Biochemist: An arginine stands out on one helix of our target, a polysaccharide pyruvyl transferase family protein from Alteromonadaceae. The starting nanobody's CDR3 meets it with salt bridges and a backbone hydrogen bond.

The target sequence is: MFYKWAEKQKYAKEKSLIFWWQSKKDPRPNIGDFVAYDLVNRIIAMKGKMITDKLSHDNKLVSVGSVLHFANTGDTIWGTGLNKKMDDKVNRFKQLDVRAVRGPLTREYLMNRGIDVPAVYGDPAILLPYFYPKSLMQKGEAREYIVINHMNDDMSHYEGHEDALVTPMQYPGSFIESIVNSKRVISSSLHGVIIAEAYGIPAVFLDSNSGESMFKYEDYYQGTGRKDIPKVSSVEEGLKIDIPRPPDFTPIARKLYQAFPFDLWGV

The starting nanobody is: QLQLVESGGGLVQAGGSMRLSCAASGTFSIFSIGWHRQAPGKQRELVAKIMGGSTYYDDSVKGRFTISRDNTKNTVYLQMNSLKVEDTAVYYCAAVVFDDIIDEYWGQGTQVTVSS

The two are predicted to dock like this:
Amino acid sequence: MFYKWAEKQKYAKEKSLIFWWQSKKDPRPNIGDFVAYDLVNRIIAMKGKMITDKLSHDNKLVSVGSVLHFANTGDTIWGTGLNKKMDDKVNRFKQLDVRAVRGPLTREYLMNRGIDVPAVYGDPAILLPYFYPKSLMQKGEAREYIVINHMNDDMSHYEGHEDALVTPMQYPGSFIESIVNSKRVISSSLHGVIIAEAYGIPAVFLDSNSGESMFKYEDYYQGTGRKDIPKVSSVEEGLKIDIPRPPDFTPIARKLYQAFPFDLWGV
Amino acid sequence: QLQLVESGGGLVQAGGSMRLSCAASGTFSIFSIGWHRQAPGKQRELVAKIMGGSTYYDDSVKGRFTISRDNTKNTVYLQMNSLKVEDTAVYYCAAVVFDDIIDEYWGQGTQVTVSS
Repeated sequence: MFYKWAEKQKYAKEKSLIFWWQSKKDPRPNIGDFVAYDLVNRIIAMKGKMITDKLSHDNKLVSVGSVLHFANTGDTIWGTGLNKKMDDKVNRFKQLDVRAVRGPLTREYLMNRGIDVPAVYGDPAILLPYFYPKSLMQKGEAREYIVINHMNDDMSHYEGHEDALVTPMQYPGSFIESIVNSKRVISSSLHGVIIAEAYGIPAVFLDSNSGESMFKYEDYYQGTGRKDIPKVSSVEEGLKIDIPRPPDFTPIARKLYQAFPFDLWGV
Repeated sequence: QLQLVESGGGLVQAGGSMRLSCAASGTFSIFSIGWHRQAPGKQRELVAKIMGGSTYYDDSVKGRFTISRDNTKNTVYLQMNSLKVEDTAVYYCAAVVFDDIIDEYWGQGTQVTVSS
């Protein structure tokens, strides 16, 4: 009885503070959702804090992903973005504590709703190299390319490329290791692109016709100061194009990290 | 805190070679360190860096420039071979340190002039 009560309190506190989406269909986490939990946990550890430490208020932190629609009035926003796929009516928040957003399109949306948003941009996954440095990864044979699918893809898009497939349904260490041991990334997952670019690996968005909005890619790219979005409709096209090198993310990463809401943990 | 001092710049003829040095003083764990350059009237651009034990080169210098680090001297080198007039610039050493914040440190720069 006591063990179940204590475990229940831990999970309730954890869920109320750090939002991340978890599929009930697959016990393995989607990397683009799990990074919200893992990254925040690592950041607050720099100040000797744990996600289980008592907070000064009950509002949650919404960070990595296109998960803005899960925010409630008074929640803290650090780097999340609008999911244009969702009906606008599901966005019920009246005010938010915004520290950073994924990009300027999300900022425009929130400001049109009367919410103050600083011009601090970036998906927090760009901070992964600071917590998962490339030098700590096991060096493997360099692969000419990898393909990162979306968890809901029609897998027929990947016929003939099965040996290059890397699932987004895994923990950060092995996922990052696959990326840093590759020369190019072709990804139908936004976080496949973002994480590859954070490590300086050329990456291109594969439009798998999944119904996902281009809005989140436009928002991400504009948040890094880029107008043009390389996009392909097949793996074969992704192998042929000259993928633009990502810019140096250091200035964006500095502003984004500096905006992290440490005060939620009393720091 | 962290100080970066560049040396080794100067005048060199096209096709020649030059080695830049960047001495780092301080006890910080350096996340990345490398070289940027700024030609007259141009924006500063990354030339080469070492990040997590891996090296990165701009396409314009790949195969001609080599970055290396001597941890015993806490010094980073840029070996520049087959120099072109287009390589004329002020070369800056820059380092990123991750501690309580992500911080960026710059040297004062050293002039490299490639004459035809």

Structural biologist: Every structure and binding effect here is computed rather than measured. Numbering runs sequentially along each chain, without an antibody scheme.

Biochemist: The binder's G52, in CDR2, only grazes target K134. Would you expect G to D at position 52 to help engagement?

Structural biologist: Yes, it should help, and this mutant becomes the incumbent, our best design so far. D52 lies against target P133, K134 and S135, hydrogen bonding to the backbone of K134 and S135 and to the S135 side chain. The carboxylate probably anchors CDR2 where that helix begins.

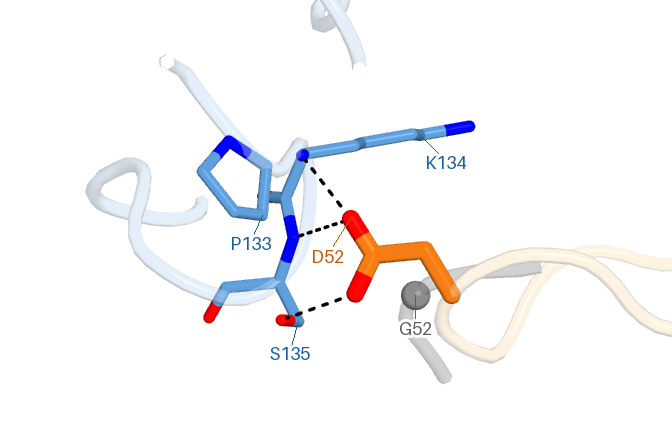
G to D at position 52, with the old residue gray, the new orange, and target P133, K134 and S135 blue. Throughout, dashed lines are the polar contacts of just the one model drawn; the text counts only contacts that most of the models share.

Biochemist: In CDR3, I102 nestles among target Y130, A253, R254 and Y257, with a backbone hydrogen bond to R254. How should I to L at position 102 rank against the incumbent?

Structural biologist: Far below it in predicted binding. No reliable bound arrangement emerges, so I can only infer that the site needs isoleucine's particular branching.

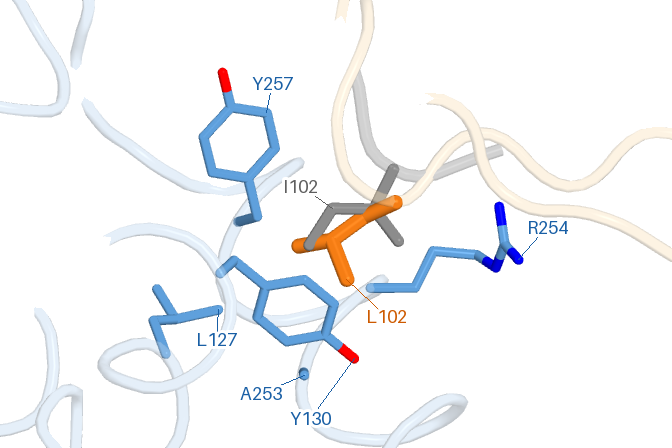
I to L at position 102, among target Y130, A253, R254 and Y257.

Biochemist: Y57 in CDR2 brushes target R245. Is the mutant with Y to R at position 57 predicted to be the better binder?

Structural biologist: No, it is predicted comparable, so Y57 stays. Arginine also just brushes R245, suggesting a peripheral position.

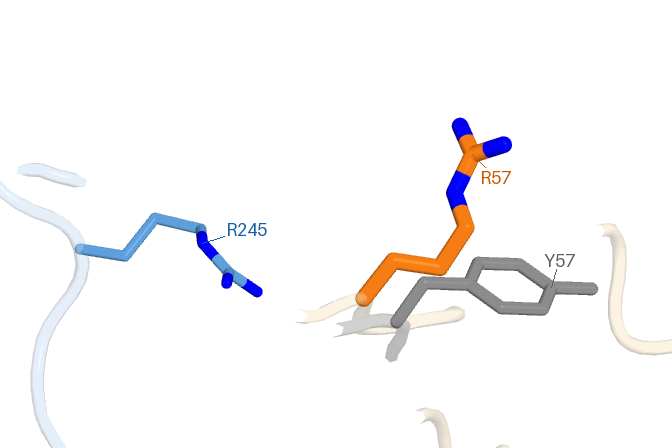
Y to R at position 57, near target R245.

Biochemist: The binder's D52 hydrogen bonds to target K134 and S135. With D to W at position 52, does it still hold on as well?

Structural biologist: No, it is expected to hold on far less well, and has no convincing placement. The bulky indole probably crowds the site while forfeiting the carboxylate's hydrogen bonds.

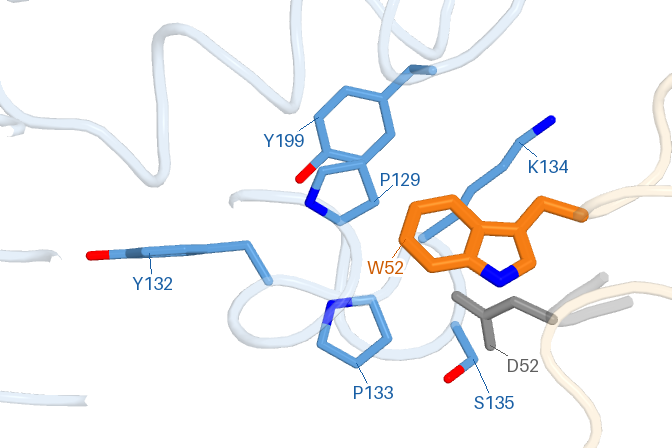
D to W at position 52, with target P133, K134, S135 and Y199.

Biochemist: Would you expect D to L at position 52, replacing that same hydrogen-bonding aspartate, to help?

Structural biologist: No, it should greatly hinder engagement, and the modelled complex is unreliable. Leucine is much nearer aspartate's size, which points to lost polar bonding beyond any problem of bulk. D52 stays.

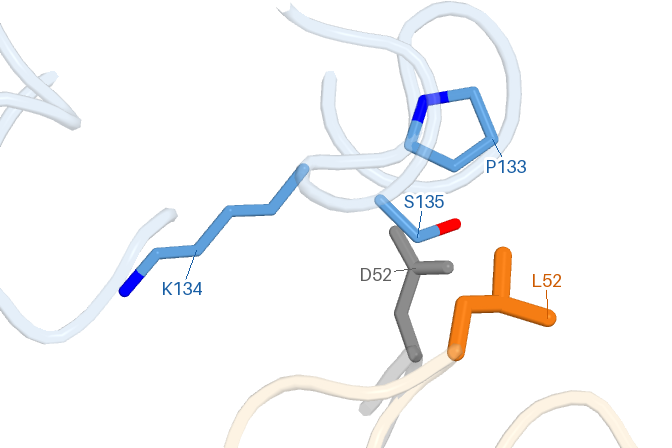
D to L at position 52, beside target P133, K134 and S135.

Biochemist: I101 in CDR3 makes glancing contact with target Y257. Where should I to N at position 101 rank?

Structural biologist: Above the incumbent in predicted binding, so N101 is carried forward. It too only skims Y257, so the contacts don't explain the gain.

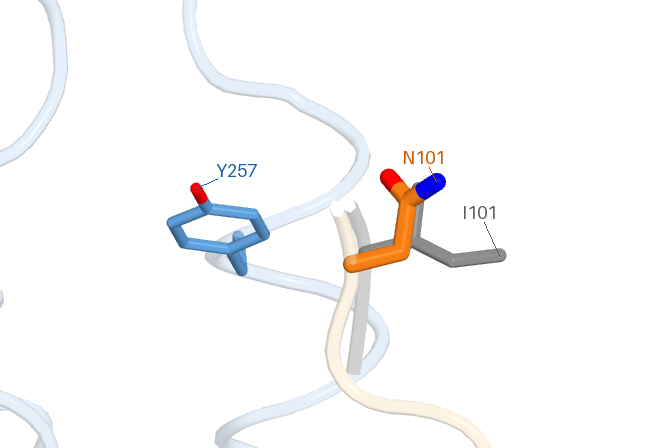
I to N at position 101, near target Y257.

Biochemist: E104 in CDR3 rests against target R254 and forms a salt bridge with it. Is E to Y at position 104 predicted to give a better binder?

Structural biologist: Yes, it is predicted better and becomes the incumbent. Y104 leans on target T250, and binder V96 regains its starting contact with that threonine. Packing around T250 apparently outweighs the lost salt bridge.

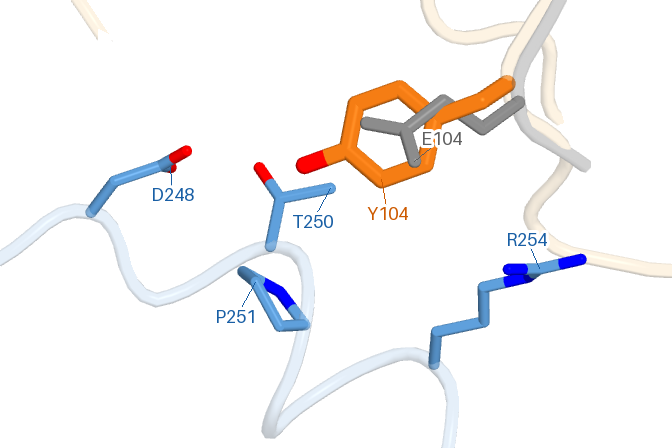
E to Y at position 104, with target D248, T250, P251 and R254.

Biochemist: With Y to R at position 104, replacing the ring against target T250, does the nanobody hold on as well as before?

Structural biologist: No, it is predicted to hold on less well, so Y104 stays. Arginine still touches T250, hydrogen bonds to it and forms a salt bridge with target D248. Those bonds may not repay the cost of stripping water from a charged, flexible side chain.

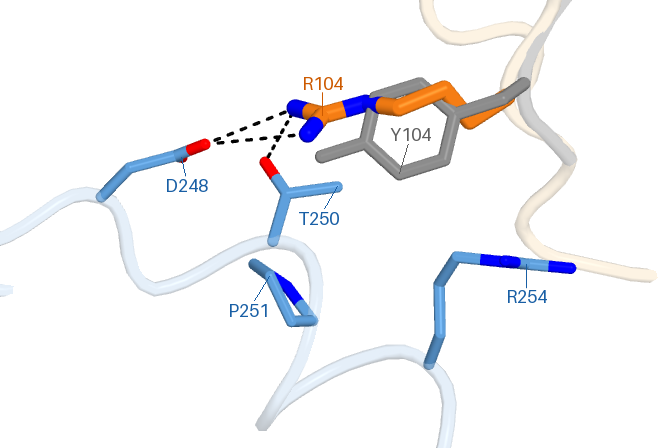
Y to R at position 104, with target D248, T250, P251 and R254.

Biochemist: Binder I102 still sits among target Y130, A253, R254 and Y257. Would you expect I to L at position 102 to help in the present incumbent?

Structural biologist: No, it should severely hinder engagement, again leaving no dependable complex. The binder's N101 and Y104 don't seem to relax the shape requirement.

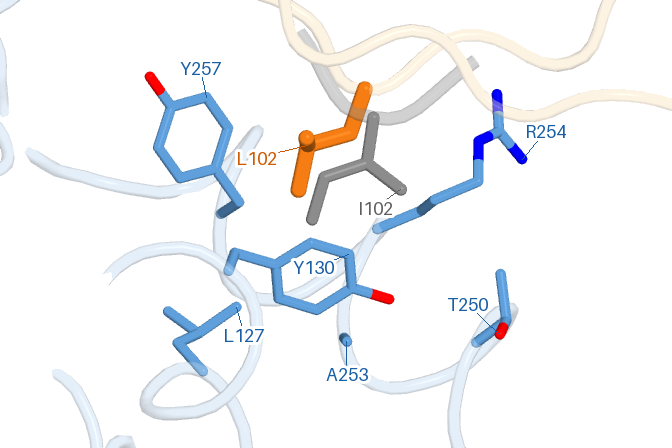
I to L at position 102, with target Y130, T250, A253, R254 and Y257.

Biochemist: F31 in CDR1 lies against target P129 and Y130. How should F to I at position 31 rank?

Structural biologist: Level with the incumbent in predicted binding, so F31 remains. Isoleucine keeps the Y130 contact and loses P129, suggesting that a smaller hydrophobic group suffices.

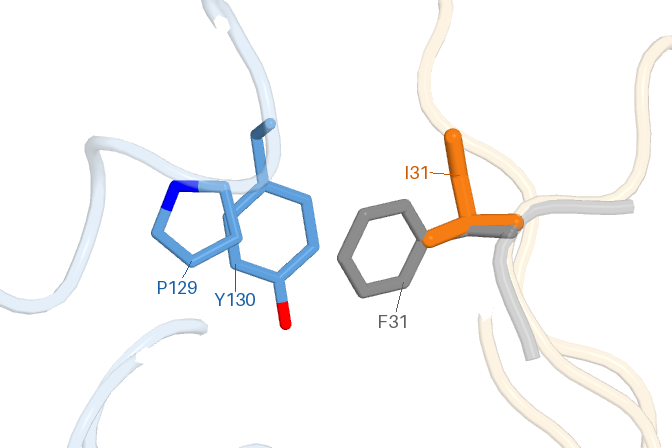
F to I at position 31, beside target P129 and Y130.

Biochemist: D58 in CDR2 has no lasting contact with the target. Is D to A at position 58 predicted to improve binding?

Structural biologist: No, the prediction is comparable, and D58 stays. Alanine makes no consistent contact either, so the charge appears dispensable.

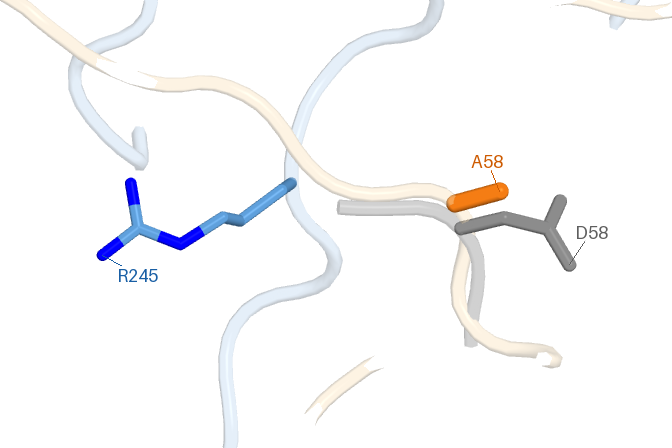
D to A at position 58, with target R245.

Biochemist: Binder N101 only skims target Y257. After N to L at position 101, does the mutant hold on as well?

Structural biologist: No, its predicted hold is far poorer, with no trustworthy placement. The incumbent's slight contact doesn't explain that. Since isoleucine is tolerated in earlier designs, loop conformation may matter alongside polarity.

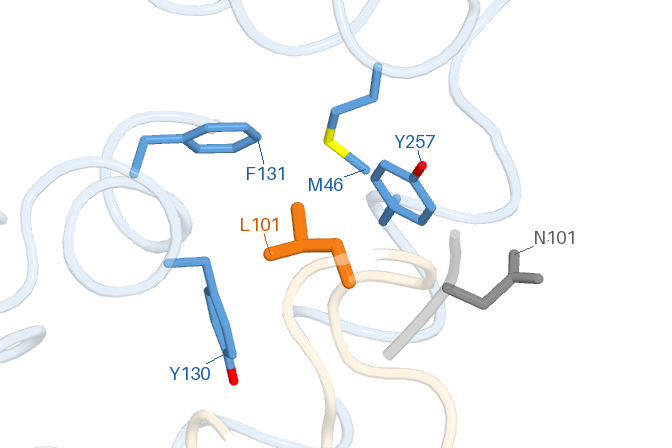
N to L at position 101, with target M46, Y130, F131 and Y257.

Biochemist: Binder Y57 scarcely reaches target R245. Would you expect Y to W at position 57 to help?

Structural biologist: No, modelled engagement seems unaffected, and tyrosine is kept. The larger ring makes the same marginal contact, again suggesting that this position contributes little.

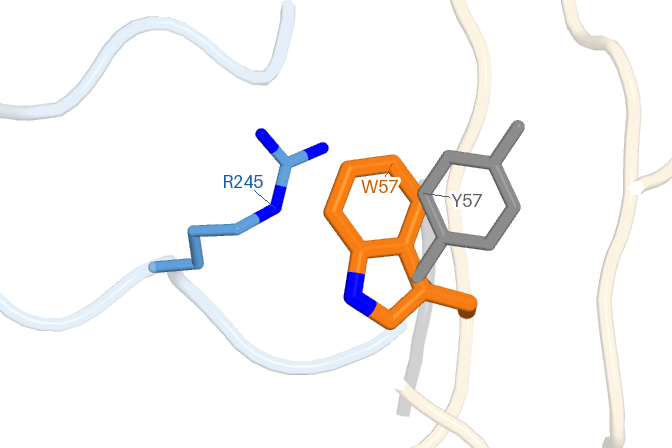
Y to W at position 57, near target R245.

Biochemist: Binder D58 still lacks a regular partner on the target. Where should D to R at position 58 rank?

Structural biologist: Level in predicted binding, so the substitution isn't adopted. Arginine finds no stable partner either, which probably explains why even reversing the charge matters so little.

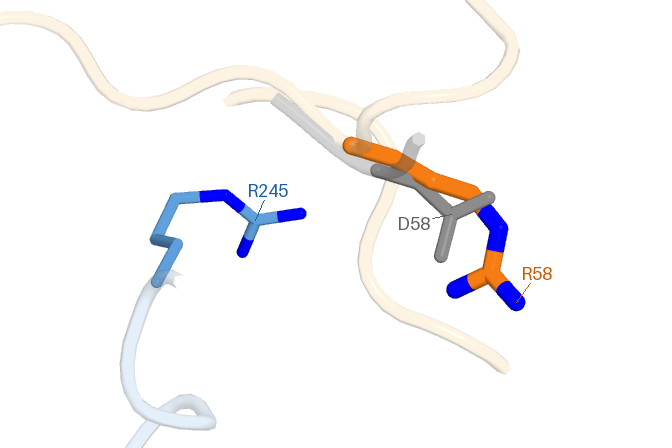
D to R at position 58, with target R245.

Biochemist: Binder I102 touches target A253 and R254 as well as the aromatic Y130 and Y257. Is I to Y at position 102 predicted to bind better?

Structural biologist: No, it is predicted far worse, without a credible bound structure. Tyrosine is probably too large for a site that disfavors even leucine's altered shape. I102 stays.

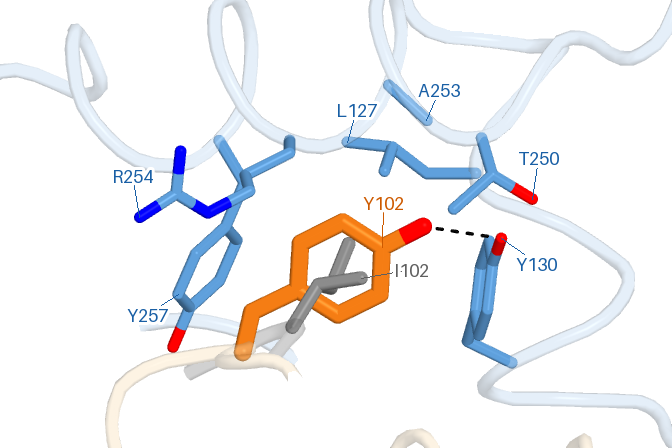
I to Y at position 102, among target Y130, A253, R254 and Y257.

Biochemist: Which design comes out best overall?

Structural biologist: The one combining G to D at position 52, I to N at position 101 and E to Y at position 104. Its predicted binding is far better than the starting nanobody's, though confidence in the modelled interface is moderate.

Its sequence is: QLQLVESGGGLVQAGGSMRLSCAASGTFSIFSIGWHRQAPGKQRELVAKIMDGSTYYDDSVKGRFTISRDNTKNTVYLQMNSLKVEDTAVYYCAAVVFDDNIDYYWGQGTQVTVSS

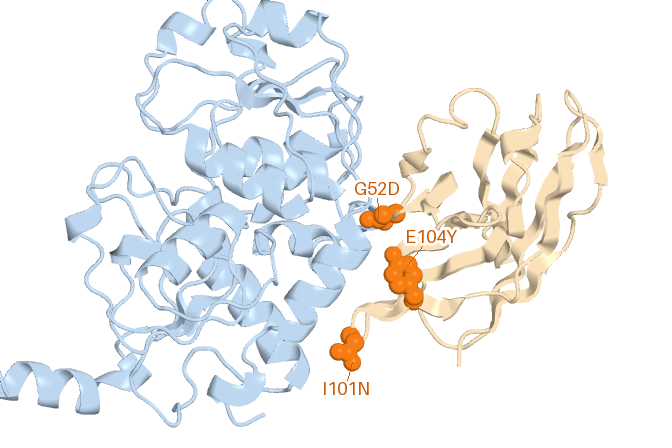
The whole final complex, with the target pale blue, the binder pale orange and side chains that differ from the start as orange spheres.

Biochemist: So what does this target want from a binder?

Structural biologist: The predictions favor a closely fitted hydrophobic center, with binder I102 against target Y130, A253, R254 and Y257. Binder F98, untested by substitution, adjoins it on target M46, Y130, F131 and Y257, while either phenylalanine or isoleucine at position 31 reaches Y130.

Around that center, they favor aspartate at 52 to hydrogen bond with target K134 and S135, tyrosine at 104 against target T250, and asparagine at 101 for reasons that remain unclear. The final model also pairs binder K49 with target D248 and binder S54 with target K134, though no mutant isolates their contributions. Positions 57 and 58 appear indifferent to the substitutions tried.

The predictions argue against leucine or tyrosine at 102, leucine or tryptophan at 52, leucine at 101 and, less severely, arginine at 104, despite its salt bridge.